# Nanobody substitutions against a bacterial ester cyclase

The nanobody covers a surface of ester cyclase made mostly of loops, with a short stretch of helix alongside. Leucines, prolines and other nonpolar residues make up much of this patch, which also includes a glutamate and exposed backbone.

Target sequence: MSRDNATIVRQFVDDVITQGNIEAAGKYIWEDVVEQVPLPGQGPGLEGLKDILRAMRTGFPDIVFSIQEQITEHDKVASRFEWTGTHNGEFLGIPATGRPVRVWGIVIDRLEEGRIKDTRIIMDTMSLMGQLGVLPPPPTP

Starting nanobody: EVQLVESGGGLVQTGDSLRLSCAASGSIPDDAILAWFRQAPGKQRELVARVDGDGSTYYADFAKVRFTISRDTAKQTVYLQMSSLRPEDTAVYYCAVFQKMRFYWGQGTQVTVSS

Structure prediction before any mutation:
Amino acid sequence: MSRDNATIVRQFVDDVITQGNIEAAGKYIWEDVVEQVPLPGQGPGLEGLKDILRAMRTGFPDIVFSIQEQITEHDKVASRFEWTGTHNGEFLGIPATGRPVRVWGIVIDRLEEGRIKDTRIIMDTMSLMGQLGVLPPPPTP
Amino acid sequence: EVQLVESGGGLVQTGDSLRLSCAASGSIPDDAILAWFRQAPGKQRELVARVDGDGSTYYADFAKVRFTISRDTAKQTVYLQMSSLRPEDTAVYYCAVFQKMRFYWGQGTQVTVSS
């Protein structure tokens, strides 16, 4: 069970996020999944998560999510990731800038019977805004 | 949801000053980031200036000397004082609020600077 959970998460990221097969998300995620750290406007359940994935692909049609490392404990998989893309559509209210981005983050997924049942994610959104040129980078010490 | 309305744009001459205002129709959280952006024809929208919740200000290089951003918390208004205007400042100027990890924009006000 726990060994397979990390593989399921990698397959989800590749198939649904990077390859863009968003309608296949139910193979990896329960319909009543709980997102514990929702993005602005994210609705409940699997449909809300699919809407966010569509929004990301709209903003970054060439998005690639790369899992850098994973830690598995019981029914949870923690994945450190880095995603890249070119800002060629609207995202988070920002019109396309044409800028490339590289954003890191961490997600913790809890799986039940081989599908994600709840999840929580953080990514470096301030760095994203700086790379897009809409907010200056944080001051250096 | 906050609604933003810019005003104060218009046609001016090189060297003139203008003050842009942006009124919010809702409550703006104290920690919200308020900003002015501009977009010239055929170009991407670019930051002009911002003021953070703690009052810190940031300016694009072209604006650092000639423009001043300020906010009036009591009136829910942000201003952009522009001086020594040049033809290259011609653009639509947008007021923006960054809150809850999302940008919200006004409809923009045209500034045209003639030689």

All structures and binding outcomes here are computed, not measured. Numbering is sequential along each chain and follows no antibody scheme.

At the start, the binder's CDR3 lies against target L92, I94, T125, M129, V134 and L135 and forms a salt bridge with E90. CDR1, CDR2 and the framework add contacts along target V134–P136 and G93–T97.

## R50S+M101L+R102Y

Binder R50, in CDR2, rests on target L135 and P136. In CDR3, M101 touches target T125, while R102 pairs with E90 and leans on L92. On a quick pass, the mutant seems to help predicted binding, and it becomes the running best.

S50 only grazes P136, but L101 adds target P40, Y102 covers P40, L92 and G93, and binder L47 reaches L135. Broader nonpolar packing may outweigh the lost salt bridge, though no single substitution can be credited.

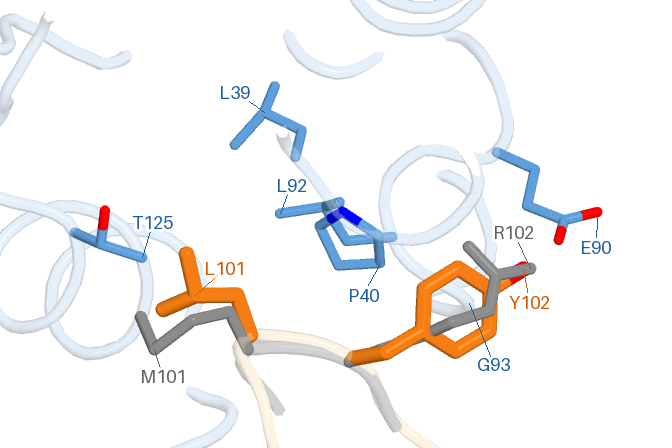
M101L+R102Y near target P40, E90, L92 and T125, with old side chains gray, new ones orange and target residues blue. The close-ups each come from a single predicted structure, whose polar contacts are dashed; some don't hold up in repeat predictions, and the text doesn't count them.

## Y58L+F98V

Binder Y58, in CDR2, lies against target P136, and F98, in CDR3, against M129 and L135. Once assessed, the mutant is predicted to underperform the running best.

Neither smaller side chain keeps a steady contact. Binder L101 picks up M129, but L47 and F103 both lose target L135. The rings probably supply reach that leucine and valine lack.

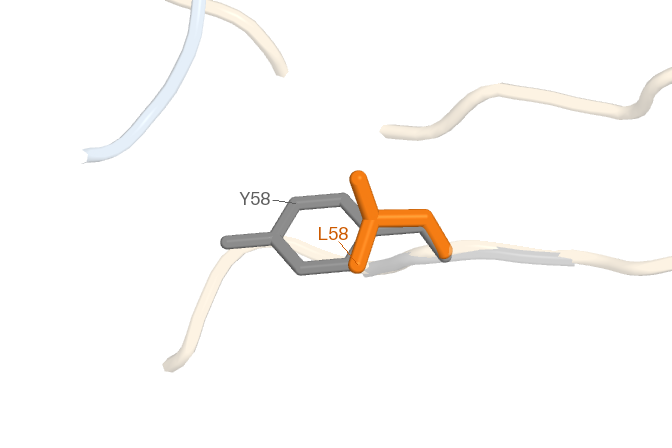
Y58L, with the old binder laid onto the new pose.

## Y58H+L101M+Y102W

Binder Y58 touches target P136, L101 meets P40 and T125, and Y102 covers P40, L92 and G93. Set against the running best, this mutant has far inferior predicted binding.

No reliable pose emerges, so contacts cannot explain the result. Tryptophan may fit poorly at 102, but its effect is not isolated.

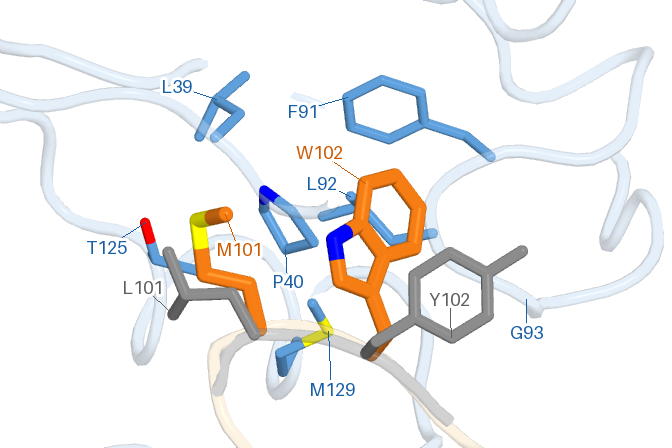
Y102W+L101M laid onto the earlier design's pose, near target P40, L92, G93 and T125.

## F103V

Binder F103, in CDR3, makes a backbone-to-backbone hydrogen bond with target L92 and nestles among I94, M129, V134 and L135. A quick computational pass suggests that F103V hurts binding badly.

The mutant cannot be placed with confidence. Valine is probably too short to bridge the target segments that the ring brings together.

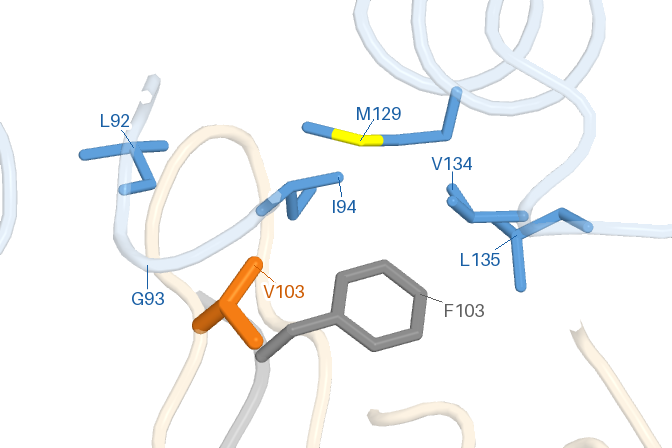
F103V amid target L92, I94, M129, V134 and L135.

## Y58L+Y102V

The two binder tyrosines touch separate areas: Y58 meets target P136, and Y102 meets P40, L92 and G93. In the modelled assessment, the mutant falls far below the running best.

Its pose is too uncertain to read contacts from. Shrinking both rings plausibly weakens two parts of the interface at once.

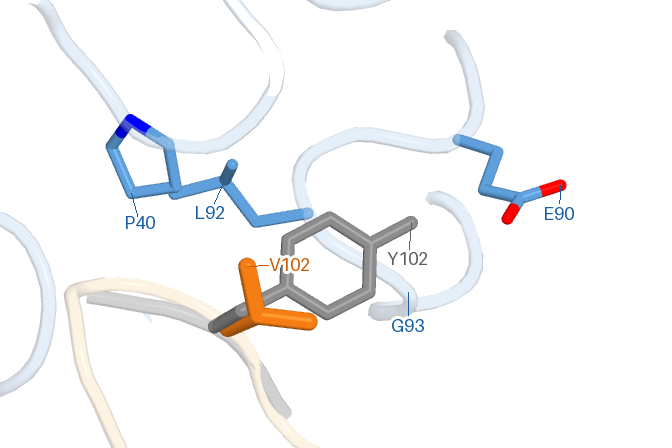
Y102V beside target P40, E90, L92 and G93.

## F98W+Y102F+F103Y

Binder F98 and F103 share target M129 and L135, while Y102 lies over P40, L92 and G93. Compared with the running best, the mutant's computed binding is inferior.

W98 trades M129 for target M126, and F102 merely brushes P40. Y103 gains a hydrogen bond to the V134 backbone but loses M129 and the bond to L92. Binder L101 also loses P40, and W105 loses P95, suggesting that even aromatic swaps can unseat the loop.

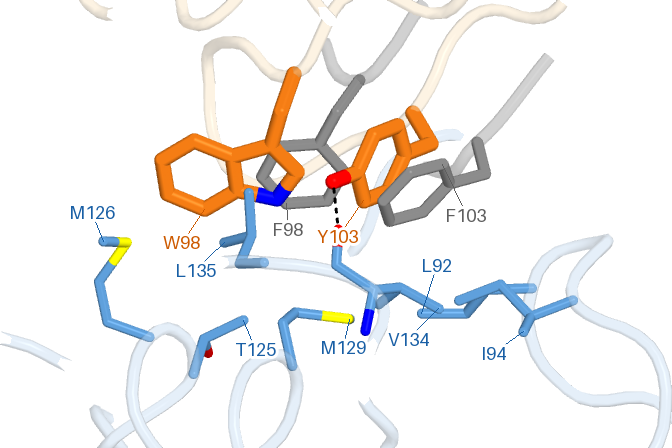
F103Y+F98W near target L92, M126, M129, V134 and L135.

## F98Y+L101R+F103W

Binder F98 and F103 both contact target M129 and L135, and L101 sits on P40 and T125. At a quick pass, these substitutions seem to hurt predicted binding.

R101 gives up that packing for a hydrogen bond to the target P38 backbone. W103 keeps the L92 bond, but Y98, W103 and binder L47 all miss L135, and binder Q44 leaves T97. Uncovering L135 may contribute to the drop.

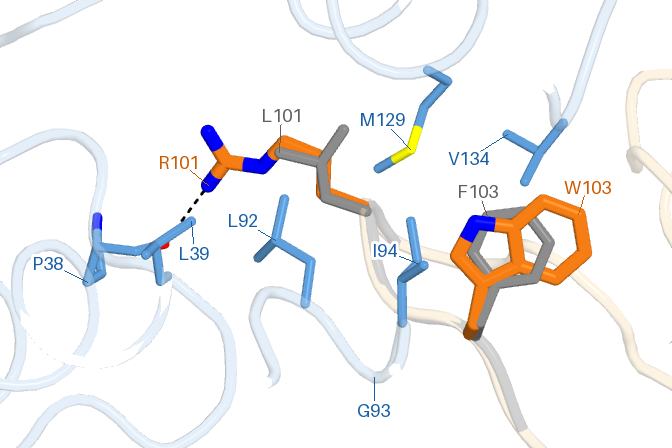
F103W+L101R near target P38, L92, I94, M129 and V134.

## L101V

Binder L101 spans target P40 and T125. Assessed alone, L101V is expected to underperform the running best.

V101 keeps T125 but touches L92 in place of P40. The shorter, beta-branched side chain apparently cannot cover the same gap.

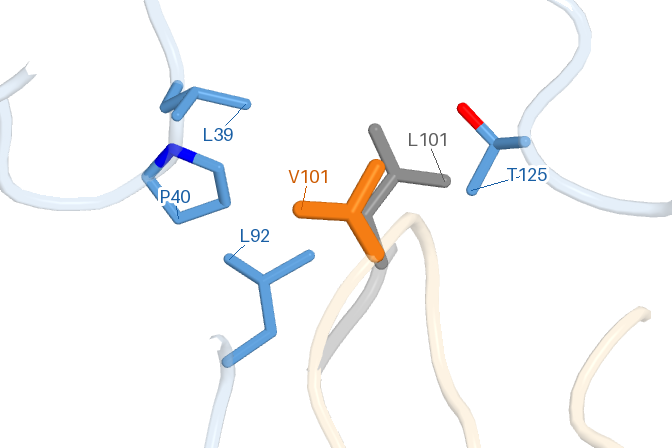
L101V among target L39, P40, L92 and T125.

## Y58D+Y102R

Binder Y58 rests on target P136, and Y102 on P40, L92 and G93. The mutant is set against the running best, and its modelled binding is far inferior.

R102 restores the E90 salt bridge but misses P40. D58 still touches P136, while binder L47 loses L135. Stripping water from an aspartate beside a nonpolar proline may be costly, and the salt bridge does not rescue the pair.

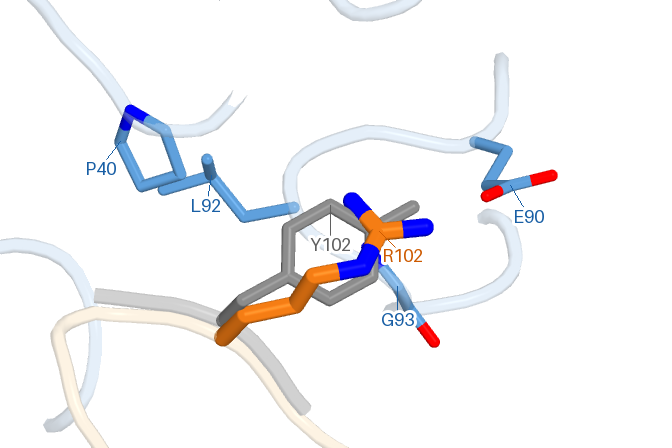
Y102R beside target P40, E90, L92 and G93.

## F98Y

Binder F98 presses against target M129 and L135. A quick pass predicts that F98Y helps binding, so it joins the running best.

Y98 keeps both contacts and shows no new hydrogen bond to the target, leaving the gain unexplained. The hydroxyl might suit a partly exposed position while the ring preserves the packing.

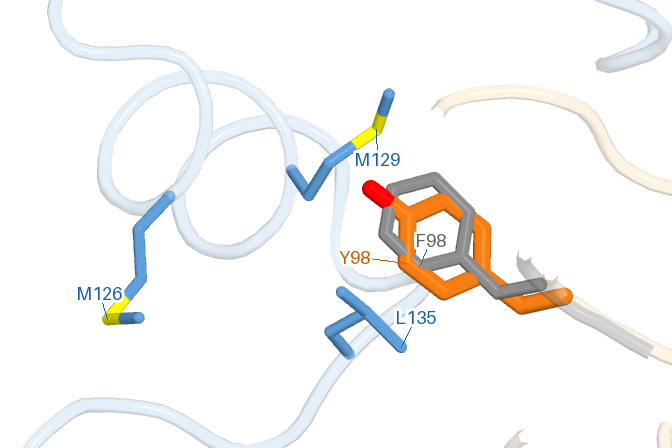
F98Y against target M126, M129 and L135.

## Y98E+L101M+Y102M

Binder Y98 touches target M129 and L135, L101 touches P40 and T125, and Y102 now meets just L92 and G93. On assessment, the mutant trails the running best in predicted binding.

E98 retains only L135 and M102 only L92, although M101 adds M129. Replacing two rings with a charged and a flexible side chain probably costs more than that contact returns.

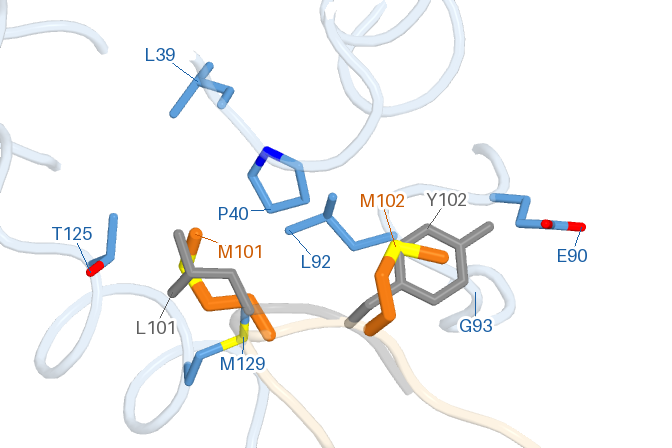
L101M+Y102M near target P40, L92, G93, T125 and M129.

## Y98F+L101F+F103Y

Binder Y98 covers target M129 and L135, L101 covers P40 and T125, and F103 covers I94, V134 and L135. Beside the running best, the mutant's computed binding proves far inferior.

F98 keeps its partners, but F101 exchanges P40 for M126, and Y103 bonds to the V134 backbone while losing L135. Binder I33 also loses L135, and R45 gains P95. The added bulk may shift the binder off its preferred seat.

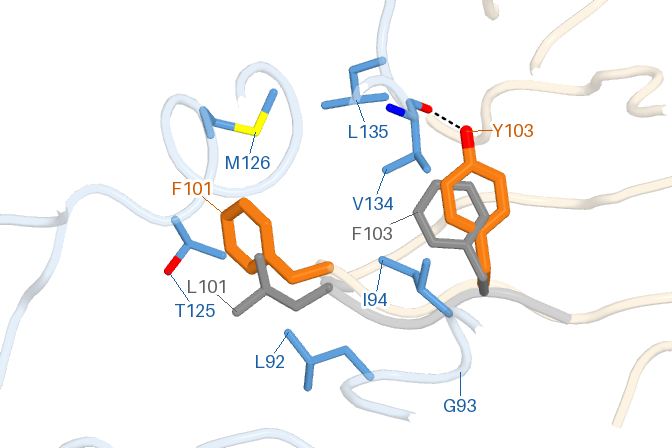
F103Y+L101F near target I94, T125, M126, V134 and L135.

## P29T+K100R

Binder P29, in CDR1, has no stable target contact, and K100, in CDR3, only skims P40. On a quick pass, the pair seems to improve modelled binding, and both substitutions enter the running best.

T29 and R100 stay just as peripheral, but binder F103 now also contacts target G93 and M129. An indirect effect on loop shape is plausible, and either substitution could be responsible.

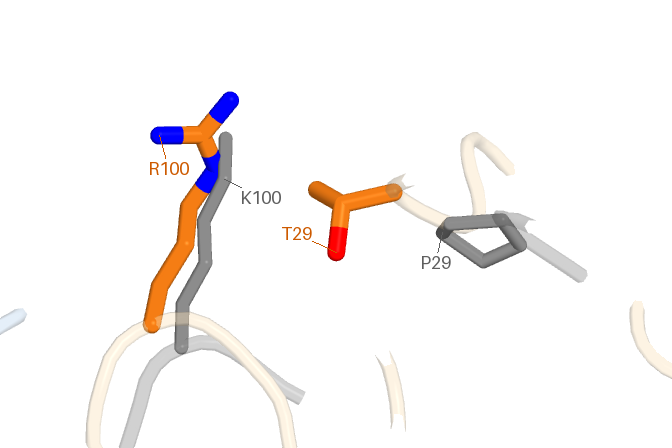
K100R+P29T on the binder.

## F103Y

Binder F103 bonds to the target L92 backbone and contacts G93, I94, M129, V134 and L135. Assessed by itself, F103Y is predicted to underperform the running best.

Y103 keeps the L92 bond and adds one to the V134 backbone, yet loses G93, M129 and L135. Accommodating the hydroxyl probably pulls the ring away from more valuable packing.

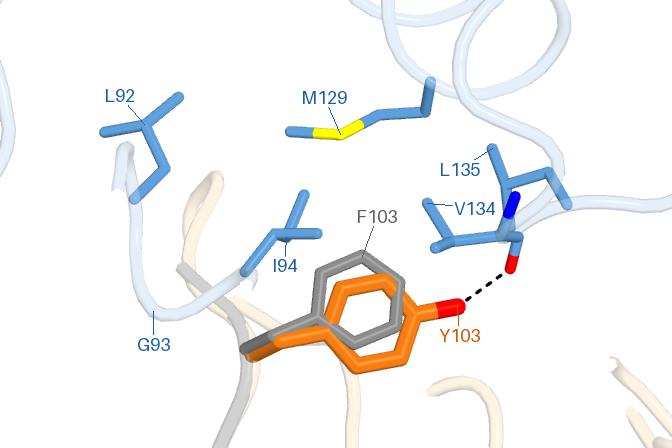
F103Y amid target L92, G93, I94, M129, V134 and L135.

## Y98F+Y102F

Binder Y98 meets target M129 and L135, and Y102 meets P40, L92 and G93. With both hydroxyls removed, predicted binding is inferior to that of the running best.

F98 holds the same contacts, while F102 loses P40. Reversing F98Y could account for the decline, so the value of the hydroxyl at 102 remains uncertain.

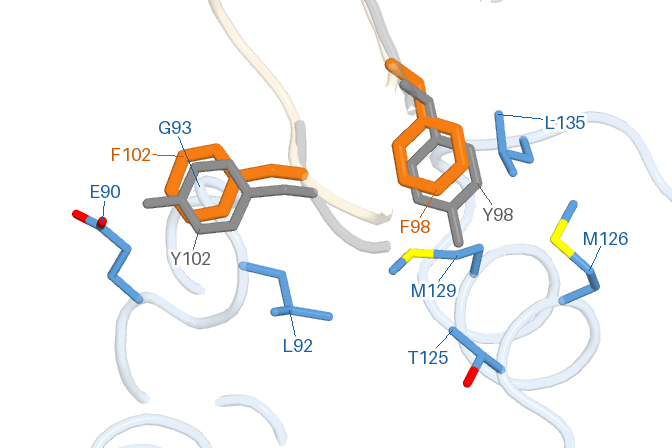
Y102F+Y98F near target L92, G93, M129 and L135.

## I33L+Y102S+F103L

Binder I33, in CDR1, touches target L135, Y102 covers P40, L92 and G93, and F103 bridges the L92 loop to M129, V134 and L135. A quick pass indicates a large loss of predicted binding.

L33 adds P136, but S102 has no lasting contact. L103 keeps only I94 and V134, without the L92 bond, and binder L47 loses L135. Removing the adjacent rings likely strips out the core of the interface.

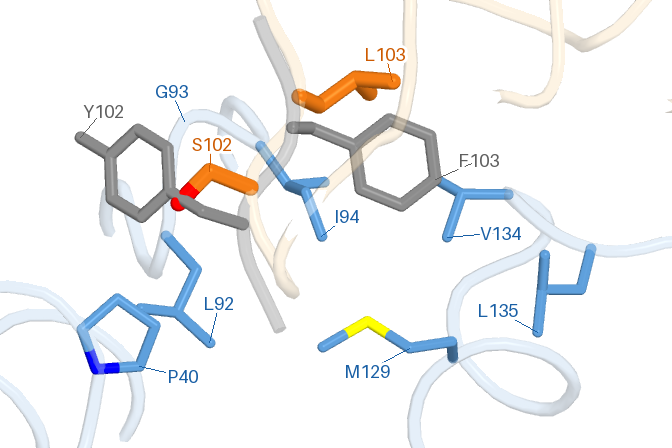
F103L+Y102S near target P40, L92, I94, V134 and L135.

## Y98I+Y102L+F103E

Binder Y98, Y102 and F103 together cover target P40, L92–I94, M129, V134 and L135. Assessed computationally, the mutant greatly underperforms the running best.

There is no dependable pose to inspect. A carboxylate at 103 would face nonpolar neighbors, a likely penalty on top of losing all three rings.

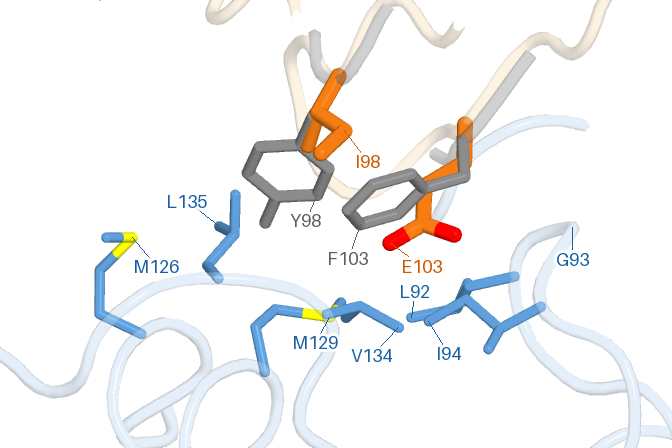
F103E+Y98I laid onto the earlier design's pose, near target I94, M129, V134 and L135.

## P29T+R50S+F98Y+K100R+M101L+R102Y

The overall best design carries these six substitutions. It is predicted to bind far better than the starting nanobody, and its interface is modelled with confidence.

Final sequence: EVQLVESGGGLVQTGDSLRLSCAASGSITDDAILAWFRQAPGKQRELVASVDGDGSTYYADFAKVRFTISRDTAKQTVYLQMSSLRPEDTAVYYCAVYQRLYFYWGQGTQVTVSS

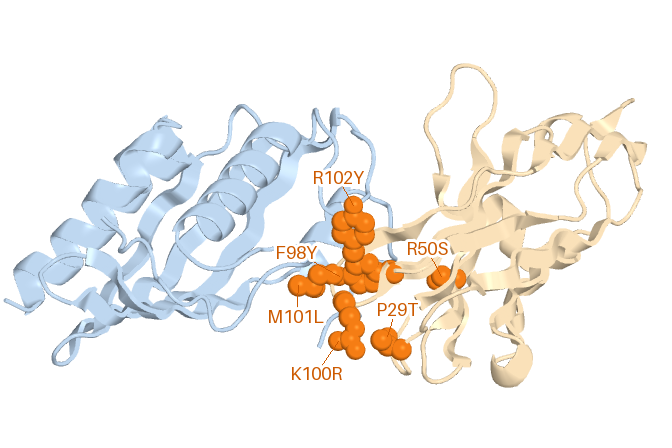
The whole final complex, with the target pale blue, the binder pale orange and side chains that differ from the start as orange spheres.

## What this target wants from a binder

The predictions favor an aromatic CDR3 spread across the nonpolar patch. Binder 103 is central: phenylalanine there contacts target G93, I94, M129, V134 and L135 while its backbone bonds to L92. Valine and tyrosine each fare worse alone, and every combination replacing F103 also falls behind.

Single substitutions favor tyrosine over phenylalanine at binder 98, against target M129 and L135, and leucine over valine at 101, between P40 and T125. Tyrosines at binder 58 and 102 also appear favored, though that evidence comes only from combinations, as it does for T29, S50 and R100. Around this core, binder I33, F37 and L47 cover target V134–P136, while W105 rests on P95 and bonds to the G93 backbone.

The predictions argue against shrinking the interface rings, replacing them with charged side chains or uncovering target L135. Mutants that gain a hydrogen bond or the E90 salt bridge while giving up packing are consistently expected to bind less well.